# Fitting a minibinder to a bacterial cysteine-rich secretory protein

How do you hold a surface where helices meet strands? Nonpolar side chains need to be covered, while exposed backbone groups need hydrogen-bond partners to make up for the water they lose. That is the problem posed by our target, a cysteine-rich secretory protein family protein from Microbacterium sp. SA39.

The target sequence, possibly a single domain: MLAEVARAHSQDMADKAYFSHTSLDGRSPWDRLEAAGYSDGSGENIAAGQSTAQSVMSSWMNSAGHKANILNCDSTTMGVGIGHGGPHGIYWTQMFGRS

Our starting binder, 76 residues long: QNEFESPEDENILELIEGIEIDEDDDSEENKIKRQLVILAIYTFIEYLKYKKKIGKSSKSTDKILKKLRKLLKKLI

Modelled complex:
């Protein structure tokens, strides 16, 4: 579930050429999760343009907000997804949840 | 396939090892799957290192980290 929401957001960002936690229709990450039947989201990280997971992870660990999501010990589940296209060529989304 | 649940540290390896990567498959789908698995492994490594740093790790955490690092080296 988290992985499919992550993939869909990555592809939506690519398809509609934006880079934001908030979708163009105004939905937050939590709204997208709730629409998929998931109510316990605990964090979201996004990235655009990096071609490798190593580069993405390096960027996230050098950002306090992204790093805090990765290190959040309340999170018990995680899903990741990629979308292709758009101005940056590739988009990444990582979703965390408590259940 | 790209969803990872880790309520306990020991479950991390079971989830990762259950994901099959065909090393001979050069399709875009397999390349994407490989990157998603690598990202998950890096995430779990950083998560477990932090749990160890703050004293919340289990006795198996070092063993899990060693196996994750070995798997990561194979994939990158």
């Amino acid at each position: 579930m988290l992985a499919e929401v992550a993939r869909a957001h990555s592809q939506d960002m690519a398809d509609k050429a934006y880079f934001s936690h908030t979708s163009l229709d105004g939905r937050s990450p939590w709204d997208r999760l709730e629409a998929a039947g998931y109510s316990d989201g605990s964090g979201e990280n996004i990235a655009a343009g990096q071609s490798t997971a190593q580069s993405v992870m390096s960027s996230w660990m050098n950002s306090a907000g992204h790093k805090a999501n990765i290190l959040n010990c309340d999170s018990t589940t995680m899903g990741v997804g990629i979308g292709h296209g758009g101005p940056h060529g590739i988009y990444w989304t990582q979703m965390f949840g408590r259940s | 396939q790209n969803e990872f649940e880790s309520p306990e540290d020991e479950n991390i390896l079971e989830l990762i090892e259950g994901i099959e990567i065909d090393e001979d498959d050069d399709s875009e789908e397999n390349k994407i799957k490989r990157q998603l698995v690598i990202l998950a492994i890096y995430t779990f490594i950083e998560y477990l290192k932090y749990k160890k740093k703050i004293g919340k790790s289990s006795k198996s955490t070092d063993k899990i980290l060693k196996k994750l690092r070995k798997l990561l080296k194979k994939l990158i």

Every structure here, and every judgment that binding rises, falls or holds, is computed rather than measured. Each trial makes replacements in the running best, which begins as this starting binder.

## Trial 1

The variant with L36F and Y42D gives a large predicted loss of affinity. In the binder's interface helix, L36 rests on target V80, G81 and I82, and Y42 on target Q54 and M57. The variant has no reliable pose, so we cannot tell what either new side chain does.

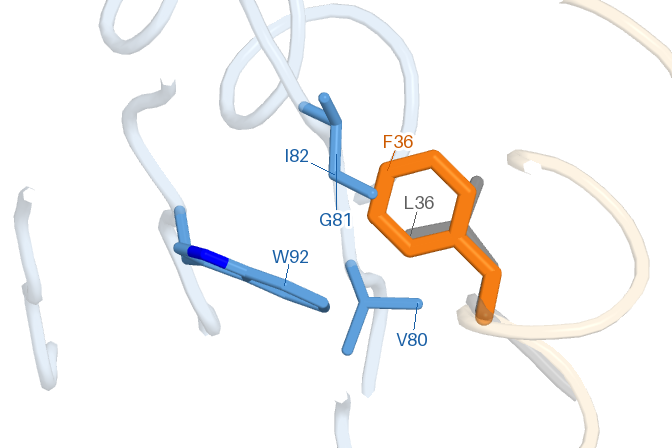
L36F overlaid on the earlier pose near target V80, G81, I82 and W92, with the old side chain gray, the new orange and target residues blue. Throughout, dashed lines are the polar contacts of just the one model drawn; some don't hold up in repeat predictions, and the text doesn't count them.

## Trial 2

Y42E probably impairs binding severely. Again no dependable pose emerges, but this replacement stands alone. I infer that target Q54 and M57 suit a broad ring better than a carboxylate, which is costly to strip of water.

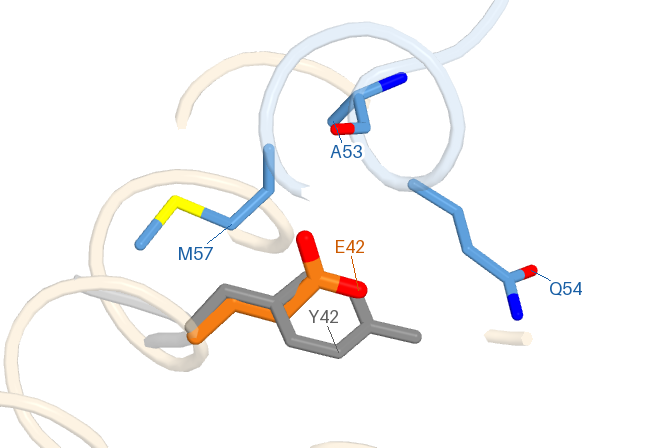
Y42E overlaid on the earlier pose near target A53, Q54 and M57.

## Trial 3

With E3A and E46D, the binder is expected to bind far less strongly. Binder E3 lies against target M1 and L2, hydrogen-bonding to their backbone, while binder E46 reaches target M57 and M61. Shortening either might break contacts, but the variant's placement is too uncertain to say.

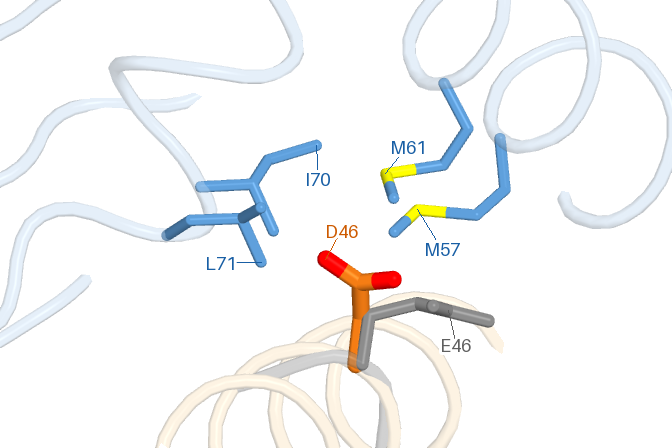
E46D overlaid on the earlier pose near target M57, M61, I70 and L71.

## Trial 4

Here's my read on N2F with I54M: probably no real difference in affinity. Binder position 2 keeps its backbone hydrogen bond to target V80, which needs no particular side chain. Binder I54 only grazes target C73, and methionine finds no lasting partner. The running best stays.

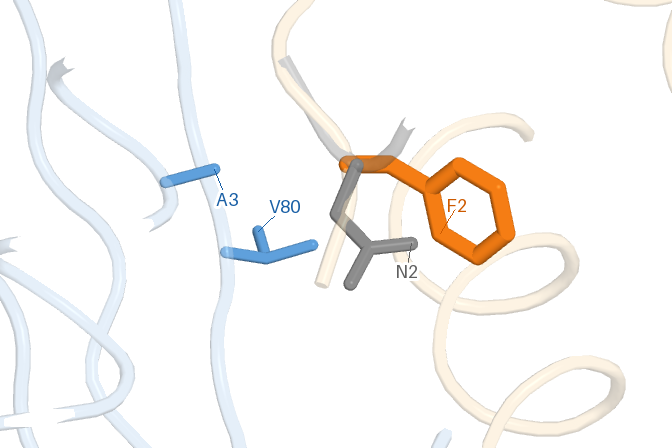
N2F near target A3 and V80.

## Trial 5

For F4V with L36W, the computed verdict is a large loss. F4, in the binder's strand, loses both its packing and its backbone bond with target M78. Binder W36 keeps only target V80 of leucine's partners, perhaps because it is too bulky. Either could be responsible.

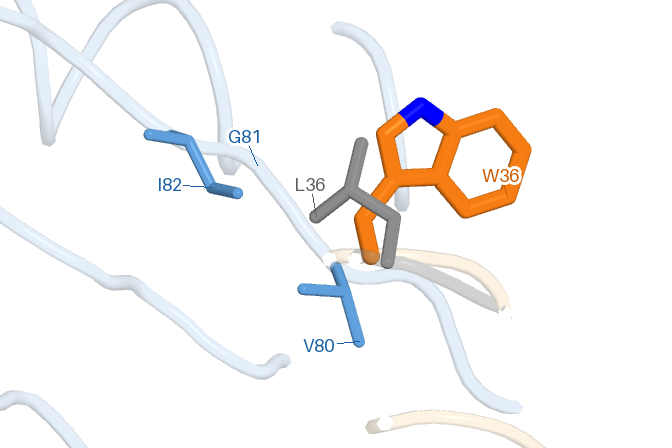
L36W near target V80, G81 and I82.

## Trial 6

S6L with Y47T gives a predicted gain in affinity. Binder position 6 keeps its backbone bond to target T76, and leucine adds packing on target S75 through M78 and F96, plausibly covering nonpolar surface that serine cannot. Binder position 47 trades packing on target C73 for a hydrogen bond to target I70's backbone. Both enter the running best.

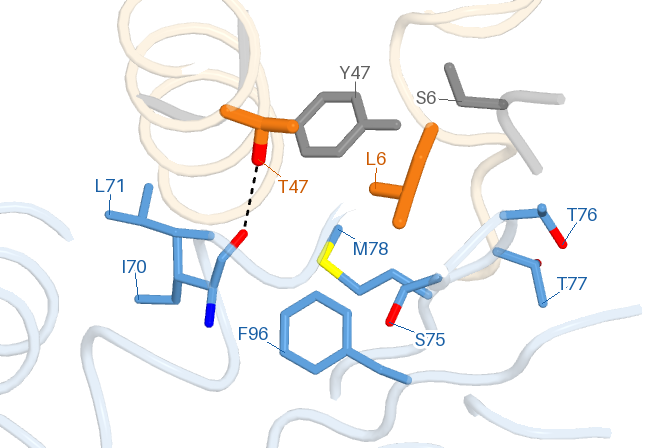
S6L and Y47T near target I70, T76, M78 and F96.

## Trial 7

L36M with I38N probably impairs binding. Binder M36 holds target V80 and I82 but lets go of G81, and polar N38 scarcely reaches target A53, where isoleucine sits closely. Both thin the helix's packing, and binder Y42's new contact with A53 apparently cannot compensate.

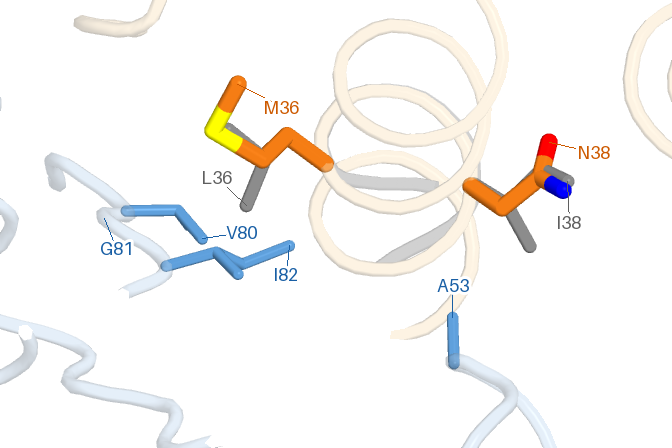
L36M and I38N near target A53, V80, G81 and I82.

## Trial 8

Given L39V and T47Y, the binder is predicted to bind less strongly. The shorter V39 keeps target A53, V80 and W92 but loses V56, M57 and W60, suggesting an underfilled pocket. The restored binder tyrosine swaps the bond to target I70 for backbone bonds to target C73 and S75, so the cause remains ambiguous.

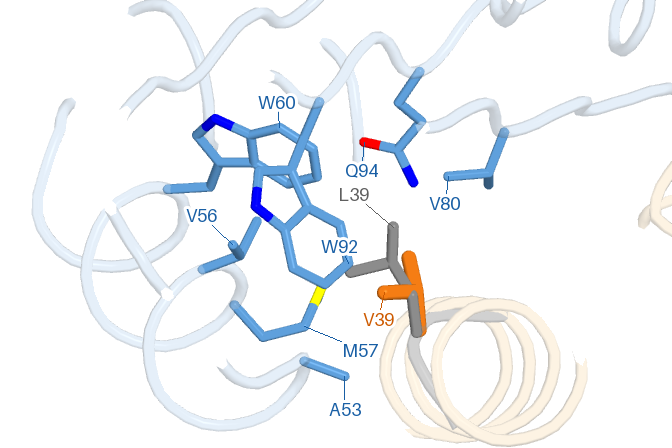
L39V near target A53, V56, M57, W60, V80 and W92.

## Trial 9

My read on L6A with K56I: probably a gain in affinity. Binder A6 gives up leucine's packing and now pairs its backbone with target M78 instead of T76, suggesting that the strand slides by two residues. In a binder loop, I56 settles on target C73, where lysine has no stable contact. Either may help, and both join the running best.

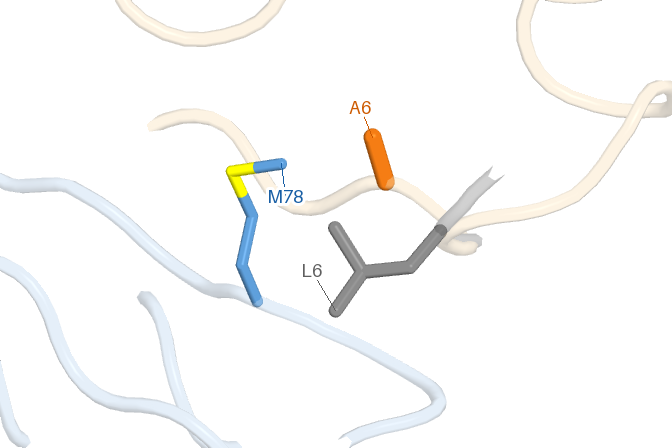
L6A near target M78, with the old binder overlaid on the new pose.

## Trial 10

For E5Q with E46P, the predicted verdict is a loss. Binder Q5 gains hydrogen bonds to target T77 and M78, but loses one to M1 and its packing on L2 and G79. Binder P46 keeps target M61 but loses M57. Proline also lacks a backbone NH, so it may disturb the helix.

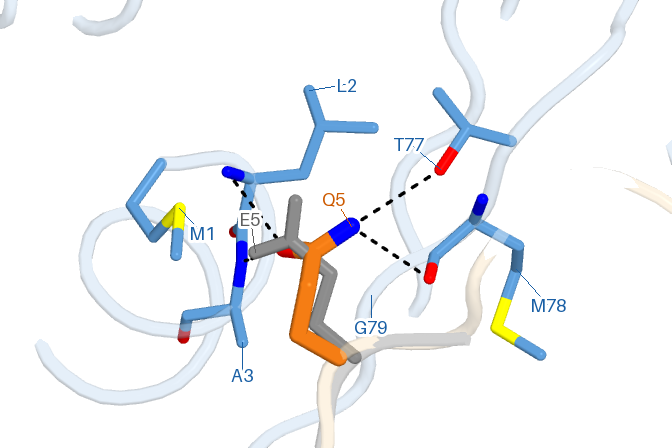
E5Q near target M1, L2, A3, T77, M78 and G79.

## Trial 11

N2G with A6S leads to a predicted affinity loss. Binder N2, now lying on target R7 and I82, loses those contacts as glycine, including its backbone bond to I82. Binder S6 no longer pairs with target M78. I suspect the strand loosens at both ends.

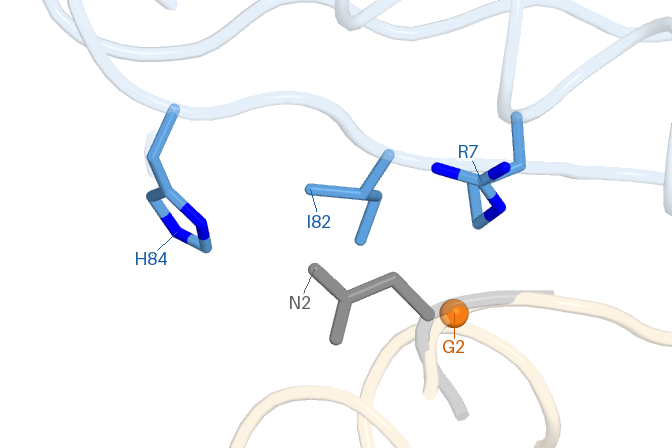
N2G near target R7, I82 and H84.

## Trial 12

E3Y with T43L probably impairs binding greatly. Binder Y3 still touches target A3, E4 and R7, but forfeits the salt bridge to R7. Binder L43 reaches target M57 and I70, yet loses threonine's packing on F96 and hydrogen bond to Q94. Nonpolar contact seems a poor exchange for one or both polar interactions.

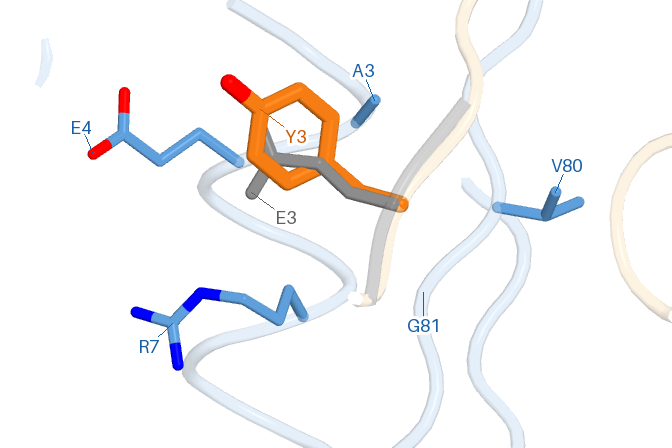
E3Y near target A3, E4 and R7.

## Trial 13

With L36V and A40G, we expect much weaker binding. Binder V36 loses target G81, while binder position 40 merely brushes target M78 before and after. These small contact changes hardly explain so large a drop, though glycine may destabilize the helix.

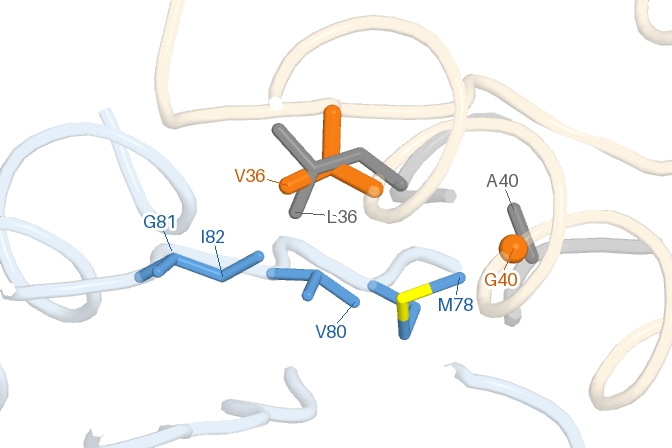
L36V and A40G near target M78, V80, G81 and I82.

## Trial 14

Here's my read on L39F with E46D: probably a large loss in affinity. Binder F39 adds target V56 and Q94 to its contacts, but binder Q35 comes off target W92 and binder L36 off G81, as if the ring props the helix away. The shorter binder D46 also loses target M57, so neither replacement takes the blame alone.

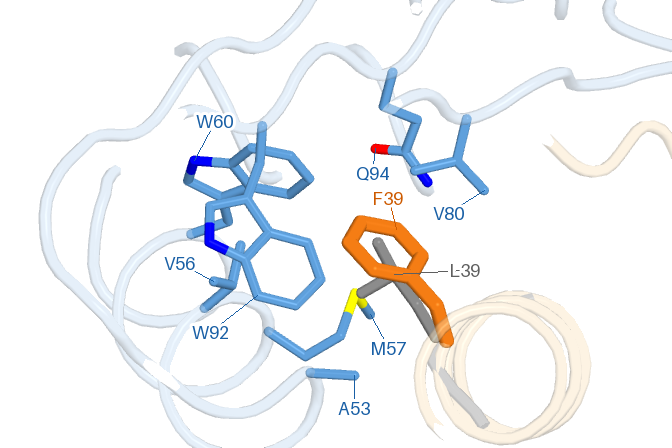
L39F near target A53, V56, M57, W60, W92 and Q94.

## Trial 15

For E8L, the computed verdict is a gain. Binder position 8 now occupies the site that L6 held earlier, against target T76, T77, M78 and F96. Leucine keeps the backbone bond to T76 and adds contact with target S75. It presumably suits this partly nonpolar patch better than a charge does, and it enters the running best.

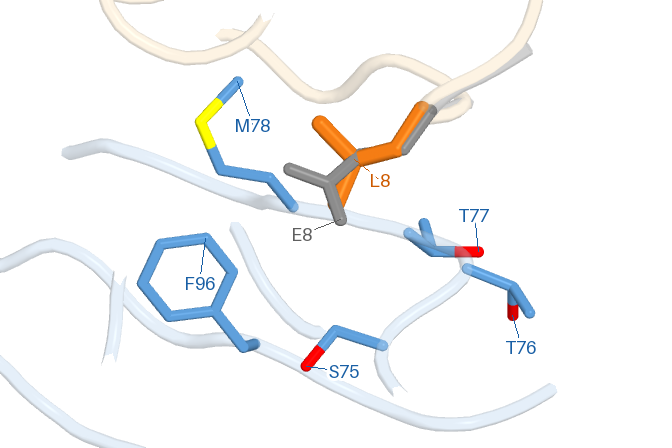
E8L near target S75, T76, T77, M78 and F96.

## Trial 16

N2Y with E28T leaves predicted affinity about level. Binder Y2 keeps target R7 and the backbone bond to I82, while shifting its packing from I82 to H84. Binder position 28 loses only a glancing contact with target H84. The running best stays.

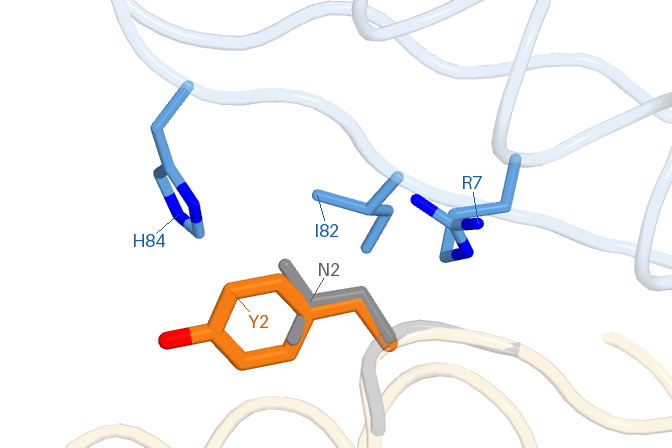
N2Y near target R7, I82 and H84.

## What this target wants

The best design overall comes from trial 15. It carries S6A, E8L, Y47T and K56I, and is predicted to bind far better than the start, with a confidently modelled interface.

Its sequence: QNEFEAPLDENILELIEGIEIDEDDDSEENKIKRQLVILAIYTFIETLKYKKKIGISSKSTDKILKKLRKLLKKLI

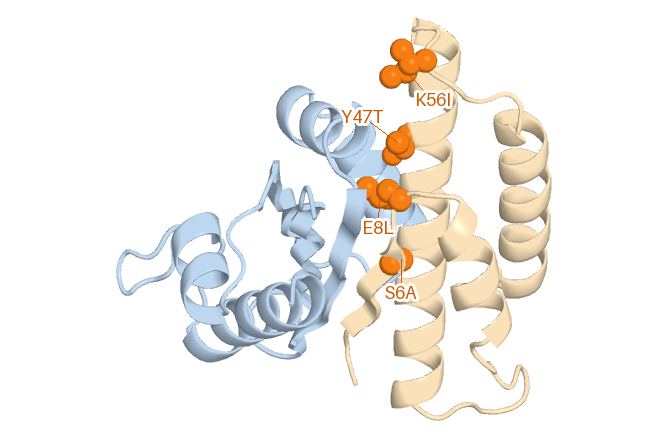
The final complex, with the target pale blue, the binder pale orange and side chains that differ from the start as orange spheres.

The predictions favor a binder whose positions 2, 4, 6 and 8 pair through their backbone with target I82, V80, M78 and T76. They favor alanine at 6, leucine at 8 over target M78 and F96, and glutamate at 3 facing target R7. Position 2 appears to tolerate aromatic rings.

In the binder's helix, they favor leucine at 36 against target V80 through I82, leucine at 39 beside target W60 and W92, and tyrosine at 42 over target M57. The preferred design also has threonines at 43 and 47 bonding to target Q94 and I70, glutamate at 46 across target M57 and M61, and loop isoleucine 56 on target C73.

They disfavor an acid at binder position 42 and, less certainly because those replacements come in pairs, resizing the leucines at 36 and 39, shortening E46, or putting glycine or proline in the helix.